Researcher: A phenylalanine in a target loop lies among several of the nanobody's side chains. The target is a 4'-phosphopantetheinyl transferase domain-containing protein from Bacillota.

Target sequence: MKLYTINTEPLRILDIFETRIKELPEVRATKARGYRLAKDRALSLGAGLLLNQALRESGIDPVTAEFDATEGKKPRLTKHPDFHFSISHSEAFAILGVGDAPVGVDIEKISPVPLDIARQYFFKGEYTYLMALPEAQRTLGFYRLWTLKESFMKAVGLGFQLPLNQFEIIMTAPIQVKQQVNRHDYAFTEYQTLPDYCISSCEQL

Starting nanobody: QVQLVESGGGLVQAGGSLRLSCAASGFTFVFAKMYWYRQAPGKEREWVAAIGAINDSAEYADSVKGRFTISRDNAKNTVYLQMNSLKPEDTAVYYCYVFRDTDYWGQGTQVTVSA

Predicted structure:
Amino acid sequence: MKLYTINTEPLRILDIFETRIKELPEVRATKARGYRLAKDRALSLGAGLLLNQALRESGIDPVTAEFDATEGKKPRLTKHPDFHFSISHSEAFAILGVGDAPVGVDIEKISPVPLDIARQYFFKGEYTYLMALPEAQRTLGFYRLWTLKESFMKAVGLGFQLPLNQFEIIMTAPIQVKQQVNRHDYAFTEYQTLPDYCISSCEQL
Amino acid sequence: QVQLVESGGGLVQAGGSLRLSCAASGFTFVFAKMYWYRQAPGKEREWVAAIGAINDSAEYADSVKGRFTISRDNAKNTVYLQMNSLKPEDTAVYYCYVFRDTDYWGQGTQVTVSA
């Protein structure tokens, strides 16, 4: 699994946006142009640029690539079933994960959070783990769990439909998951390249 | 299944108020950033407001700041749009929206503001 990252703040500048949007296929360019806020347009464009880069590095022409983006389904390439990808963005950054098997990625900007949310919605063992951390580390612990859980949900391909309390992230080295959603095994990676963000990936083994 | 169902639209005179609701199901609502969009006849769909996941941080399009308020009730899995001081140019179909790897749109609710 390979992770791609782009800072989209420069893409908020109209001249740069208009130059770079020409690199996208018309369907994706039309979607990116449809966002009224410079921030949202930049995130959509940035995700498209990362996908073009990954397609080219995989020997796939981004101009002719055909996507199935059926509502309620994770986007996929129709003619390249072995090209698995996952997109996430938060604030200034977009990320893309690519692999030969199902992958999921998640990025979240770290901000204050009421930890009672973890008590209500995370697995009980995860909440116990959070409350065992020193208080100064609990917000980071929450975002680590949240991005790891989201990356798993995306890798499984059920997305929003998988309840967060149906599986448990085990905060060991390496990170593990206890789950009964399927018979597959999963590997996790955390990325510390952006200190104000949590970034996690999950890949099916 | 992810479902988003809007309600509360209708006909109202300029200067009036409406409250839109979007009932969400099929996902863990508190972890989702929720959006309102609108589409006037013959125009492209445009963003109106957003409310953040986890916390209730709100963002607004310039055209509605000070008149519209987005809110959420996590216990009811519902996002709201309180629309005050309505203008004829607010006439549109209003859509609830959430993104996770793909777009999820509601069916929309019509808001018509007469002069």

Modeller: That residue is the target's F160, numbering sequentially along each chain. All structures and binding changes here are a computer model's predictions, not measurements. Each trial alters the template, meaning the best design so far.

Researcher: The first trial combines G26Q, F31W, F99L and T102V. In the binder's CDR1, F31 sits against the target's I117, Y121, F122, F142, W146 and L164. Binder T102 touches target G72, while binder G26 and F99 only graze the surface.

Modeller: The modelled interaction gets weaker. Tryptophan keeps all of phenylalanine's partners, but binder T28 loses target L164 and binder V98 loses target F160. The larger ring may displace its neighbours, though any of the four replacements could be responsible.

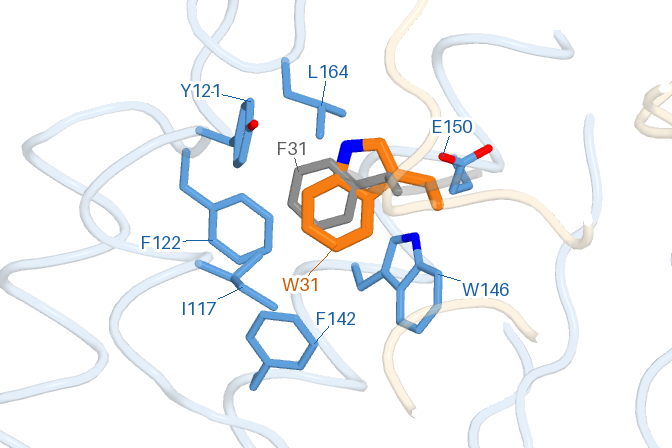
F31W beside target I117, Y121, F122 and W146, with the old side chain gray, the new one orange and target residues blue. Only one of the repeated predictions is pictured each time, with dashes for its possible hydrogen bonds; some don't hold up in repeat predictions, and the text doesn't count them.

Researcher: What about F27Y, T28N, D56G and R100Y? Binder F27 touches target F160, T28 touches target Y121 and L164, and D56 has no steady partner. R100, in CDR3, forms a salt bridge with target E150 but lies near the target's positive K154.

Modeller: Predicted affinity increases, and this becomes the template. Binder N28 hydrogen-bonds to the backbone of target F160 and L162. Binder Y100 hydrogen-bonds to target E150 and lies against K154, G159 and F160. The new backbone bonds and relief of charge repulsion could both help, but their effects aren't separated.

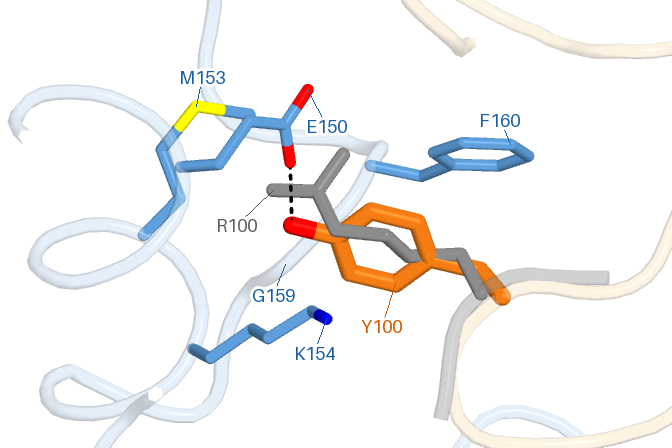
R100Y with target E150, K154, G159 and F160.

Researcher: And Y27F alone, where the binder's tyrosine rests on target F160?

Modeller: Predicted binding is essentially unchanged, so the template stays. Phenylalanine makes the same contact, suggesting the hydroxyl adds little.

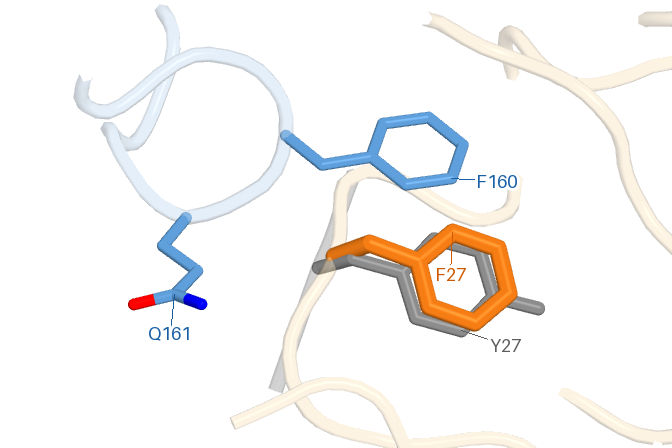
Y27F beside target F160 and Q161.

Researcher: Next are F31M and Y100L, replacing the binder's ring in the hydrophobic pocket around target W146 and its ring bonded to target E150.

Modeller: The pair is predicted to weaken binding. Methionine keeps only target W146 and L164, and leucine only F160. Losing the hydrogen bond and broad ring contact at position 100 may matter, but neither replacement is isolated.

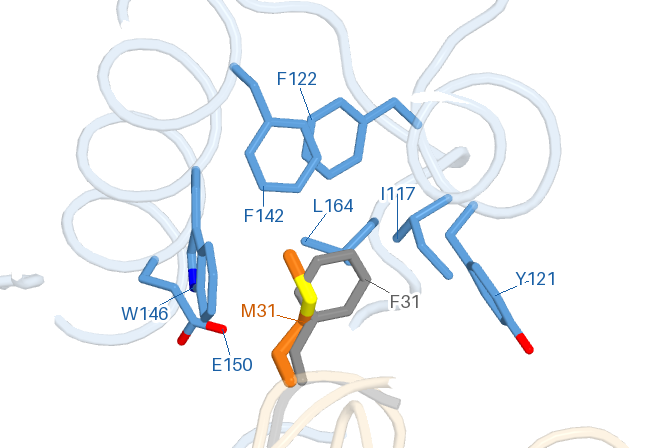
F31M with target I117, Y121, W146 and L164.

Researcher: Consider N28T, K33R, I54Y and Y100N. Binder N28 holds the target's loop backbone, K33 lies near target K39, and Y100 bonds to target E150. I54, in CDR2, touches target V113, P114, I117, F142 and W146.

Modeller: This design is less likely to bind, by the model. Binder R33 gains a salt bridge with target D40, but the hydrogen bonds from positions 28 and 100 disappear, and binder Y54 keeps only target P114 and I117. Together, those losses probably outweigh the new bridge.

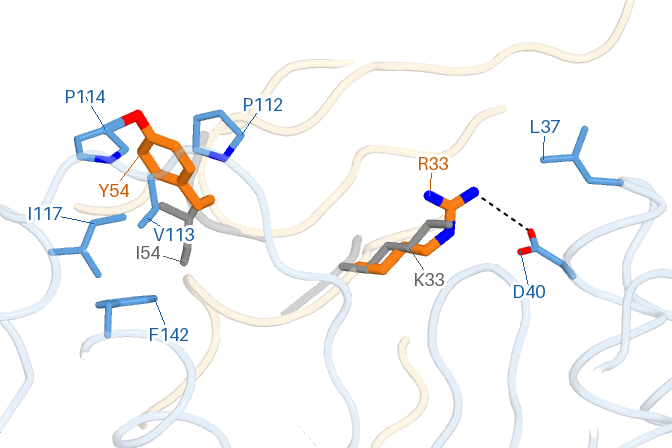
I54Y and K33R with target D40, V113, P114, I117 and F142.

Researcher: How do Y27A and D103S fare? Binder Y27 lies on target F160, and D103 only brushes target K31.

Modeller: Predicted affinity holds about level, and neither is kept. Alanine still touches target F160, and binder N28 and F29 now meet it too, perhaps making up for the missing ring.

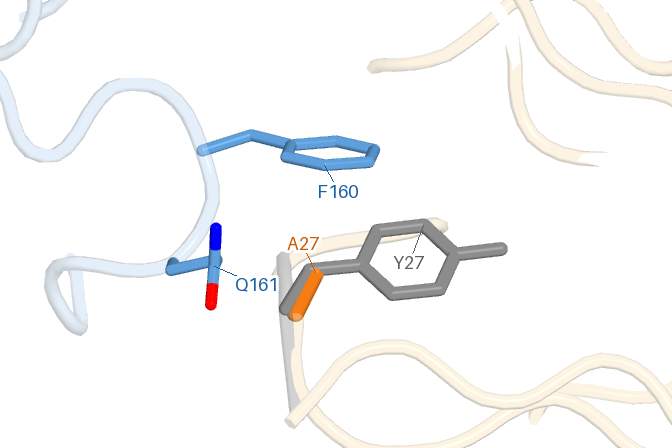
Y27A near target F160 and Q161.

Researcher: What does F31R do to the binder's contact with the pocket of target I117, Y121, F122, F142, W146 and L164?

Modeller: The modelled interaction gets much weaker. Of those partners, arginine retains only L164, instead forming a salt bridge with target E150 and bonds to the backbone of G159 and L162. These apparently cannot repay the cost of bringing a charge into such greasy surroundings.

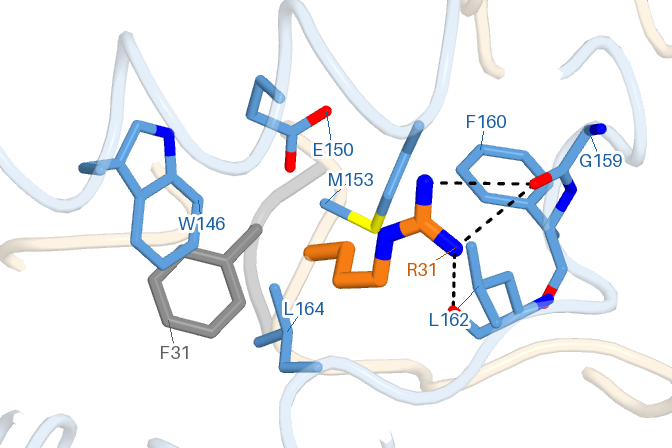
F31R with target W146, E150, G159, L162 and L164.

Researcher: And F31V, replacing that same pocket-filling ring in the binder?

Modeller: There is little change in predicted binding, and the template keeps F31. Valine touches only target W146, F160 and L164. A small hydrophobic group seems sufficient, so lost pocket contacts alone are a poor explanation for the trial containing F31M.

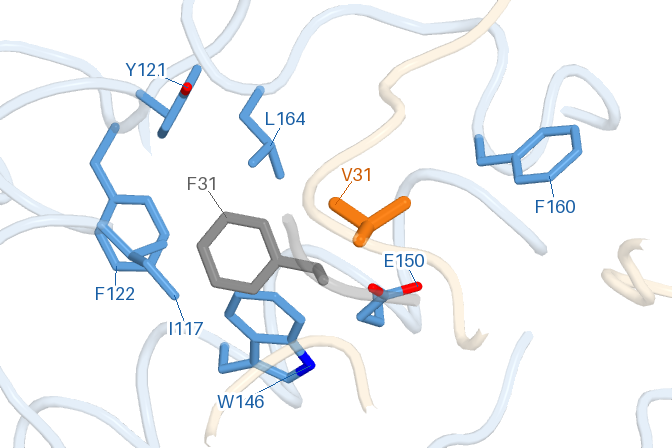
F31V with target Y121, W146, F160 and L164.

Researcher: Take V30T. The binder's valine sits against target I117 and Y121, on a helix.

Modeller: Predicted affinity decreases. Threonine keeps target Y121 but loses I117, and binder N28 loses its bond to target L162. The two side chains are similar in shape, so a hydroxyl in place of a methyl probably suits this nonpolar patch poorly.

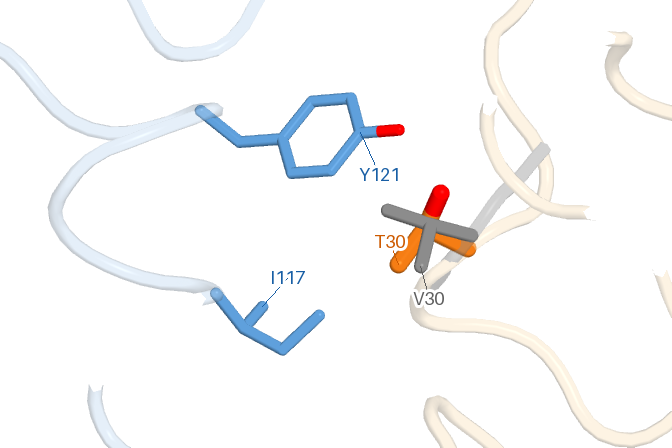
V30T beside target I117 and Y121.

Researcher: What happens with Y100W? The binder's tyrosine bonds to target E150 and covers K154, G159 and F160.

Modeller: The modelled interaction stays about as strong, so tyrosine remains. Tryptophan preserves those contacts, including the hydrogen bond, and adds target M153. Either ring appears to supply a flat face and a donor.

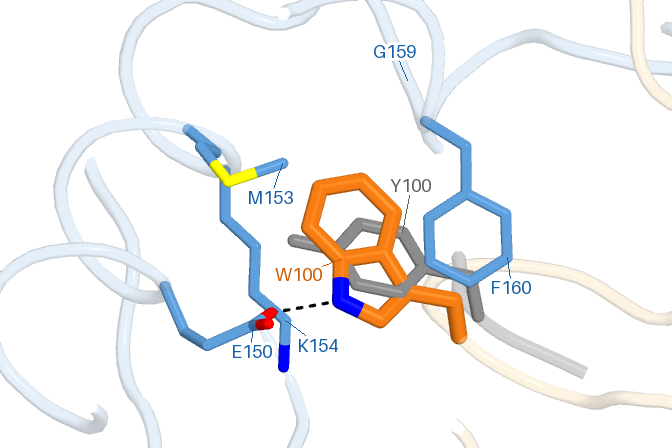
Y100W with target E150, M153, K154 and F160.

Researcher: Now V30F, F31Y, V98I and Y100F. Binder V30 touches target I117 and Y121, F31 occupies the pocket, V98 touches target F160, and Y100 bonds to target E150.

Modeller: Together they make binding less likely, by the model. Binder F30 has no steady partner, Y31 keeps only target W146 and L164, and F100 cannot donate the hydrogen bond. Binder I98 still meets target F160. Losing target I117 echoes V30T, although the blame may be shared.

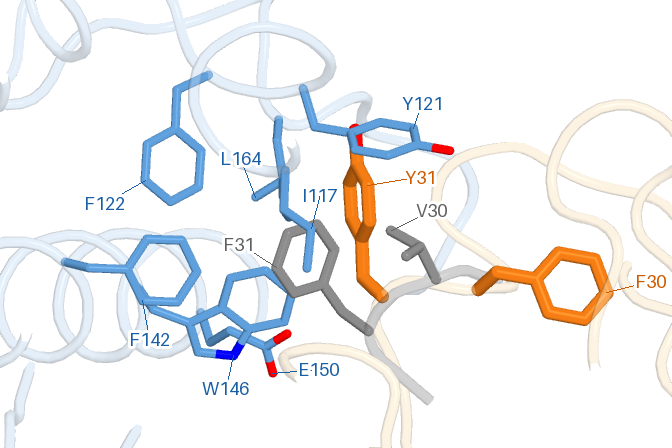
F31Y and V30F with target I117, Y121, W146 and L164.

Researcher: Then Y27E and V98L, at two binder positions that both contact target F160?

Modeller: Predicted affinity hardly moves, and the template stands. Leucine stays on target F160, while glutamate shifts to target P163. Position 27 again looks tolerant.

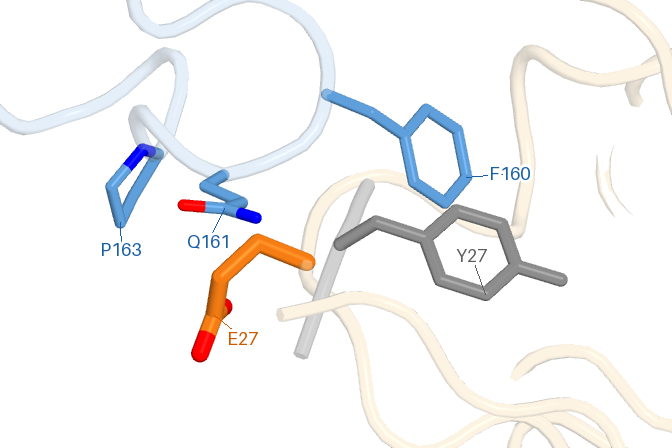
Y27E with target F160, Q161 and P163.

Researcher: What of G26N with Y27F? Binder G26 skims target F160 and Q161, and Y27 rests on F160.

Modeller: They are predicted to strengthen binding, and both enter the template. Binder N26 only grazes target Q161, F27 keeps the ring contact, and N28 now nestles against target F160. Since Y27F alone is neutral, G26N is the likelier cause, possibly with help from F27. Its own contacts don't explain the gain.

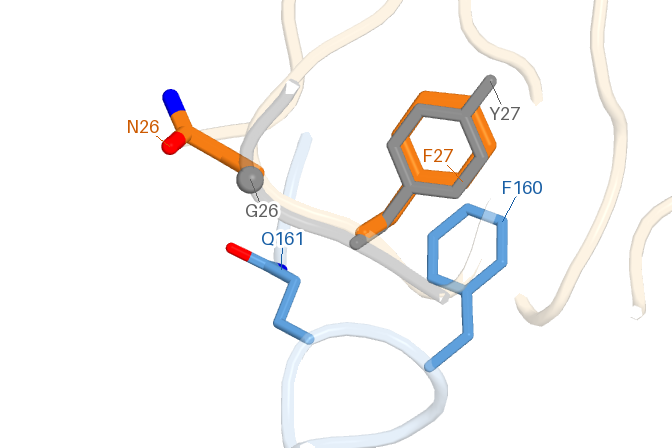
Y27F and G26N beside target F160 and Q161.

Researcher: How about V30E, where the binder's valine meets target I117 and Y121?

Modeller: The modelled interaction gets weaker. Glutamate hydrogen-bonds to target Y121 but loses I117. As with threonine, a polar group seems a poor exchange for that hydrophobic contact.

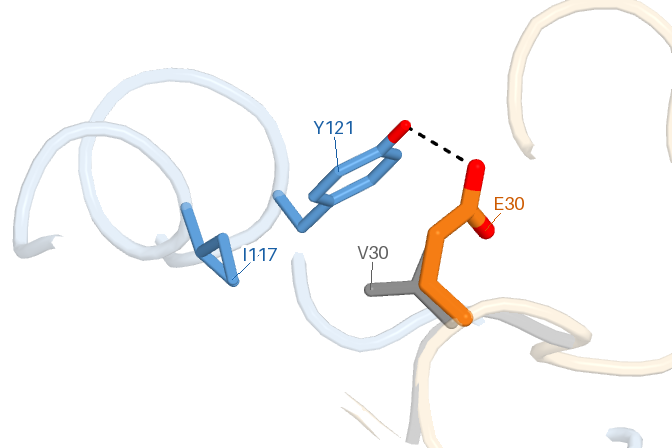
V30E with target I117 and Y121.

Researcher: And D101E? This aspartate in the binder's CDR3 touches target K74.

Modeller: Predicted affinity increases, so it joins the template. Glutamate touches both target K74 and K154. Its extra methylene probably improves its reach between the lysines, although no salt bridge is evident.

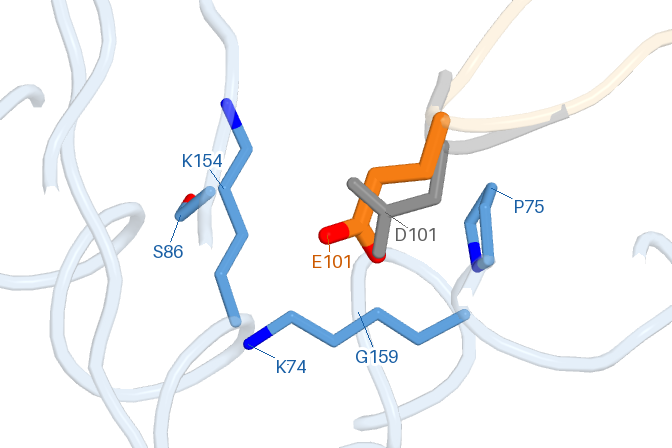
D101E with target K74 and K154.

Researcher: Which design is best overall?

Modeller: This latest template, carrying G26N, T28N, D56G, R100Y and D101E, with position 27 back to phenylalanine. Its predicted binding is far stronger than the starting nanobody's, and its interface is modelled with confidence.

Final nanobody: QVQLVESGGGLVQAGGSLRLSCAASNFNFVFAKMYWYRQAPGKEREWVAAIGAINGSAEYADSVKGRFTISRDNAKNTVYLQMNSLKPEDTAVYYCYVFYETDYWGQGTQVTVSA

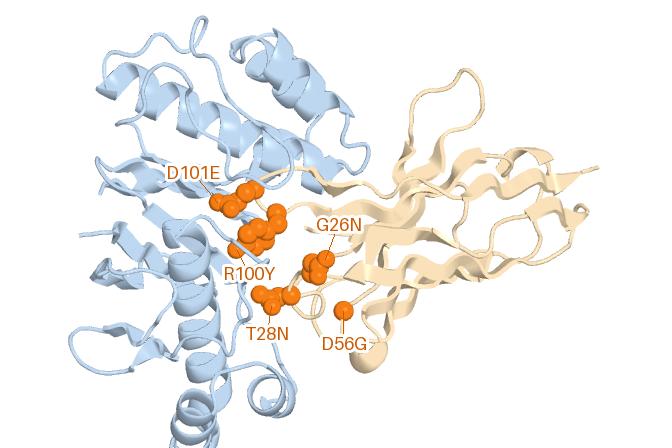
The final complex, with the target pale blue, the binder pale orange and side chains that differ from the start as orange spheres.

Researcher: What does this target want from a binder?

Modeller: The predictions favor hydrophobic contact with its helices and hydrogen bonds around its F160 loop. Binder position 30 suits valine, against target I117 and Y121. Position 31 takes phenylalanine or valine near target W146, with binder I54 covering the adjoining surface. Position 100 suits tyrosine or tryptophan, donating to target E150, and position 101 prefers glutamate beside target K74 and K154.

Asparagines at binder positions 26 and 28 belong to the favored design, the latter holding the target's backbone, though neither is tried alone. Position 27 is permissive. The predictions argue against polar groups at 30 and especially arginine at 31, even when these offer new hydrogen bonds or a salt bridge.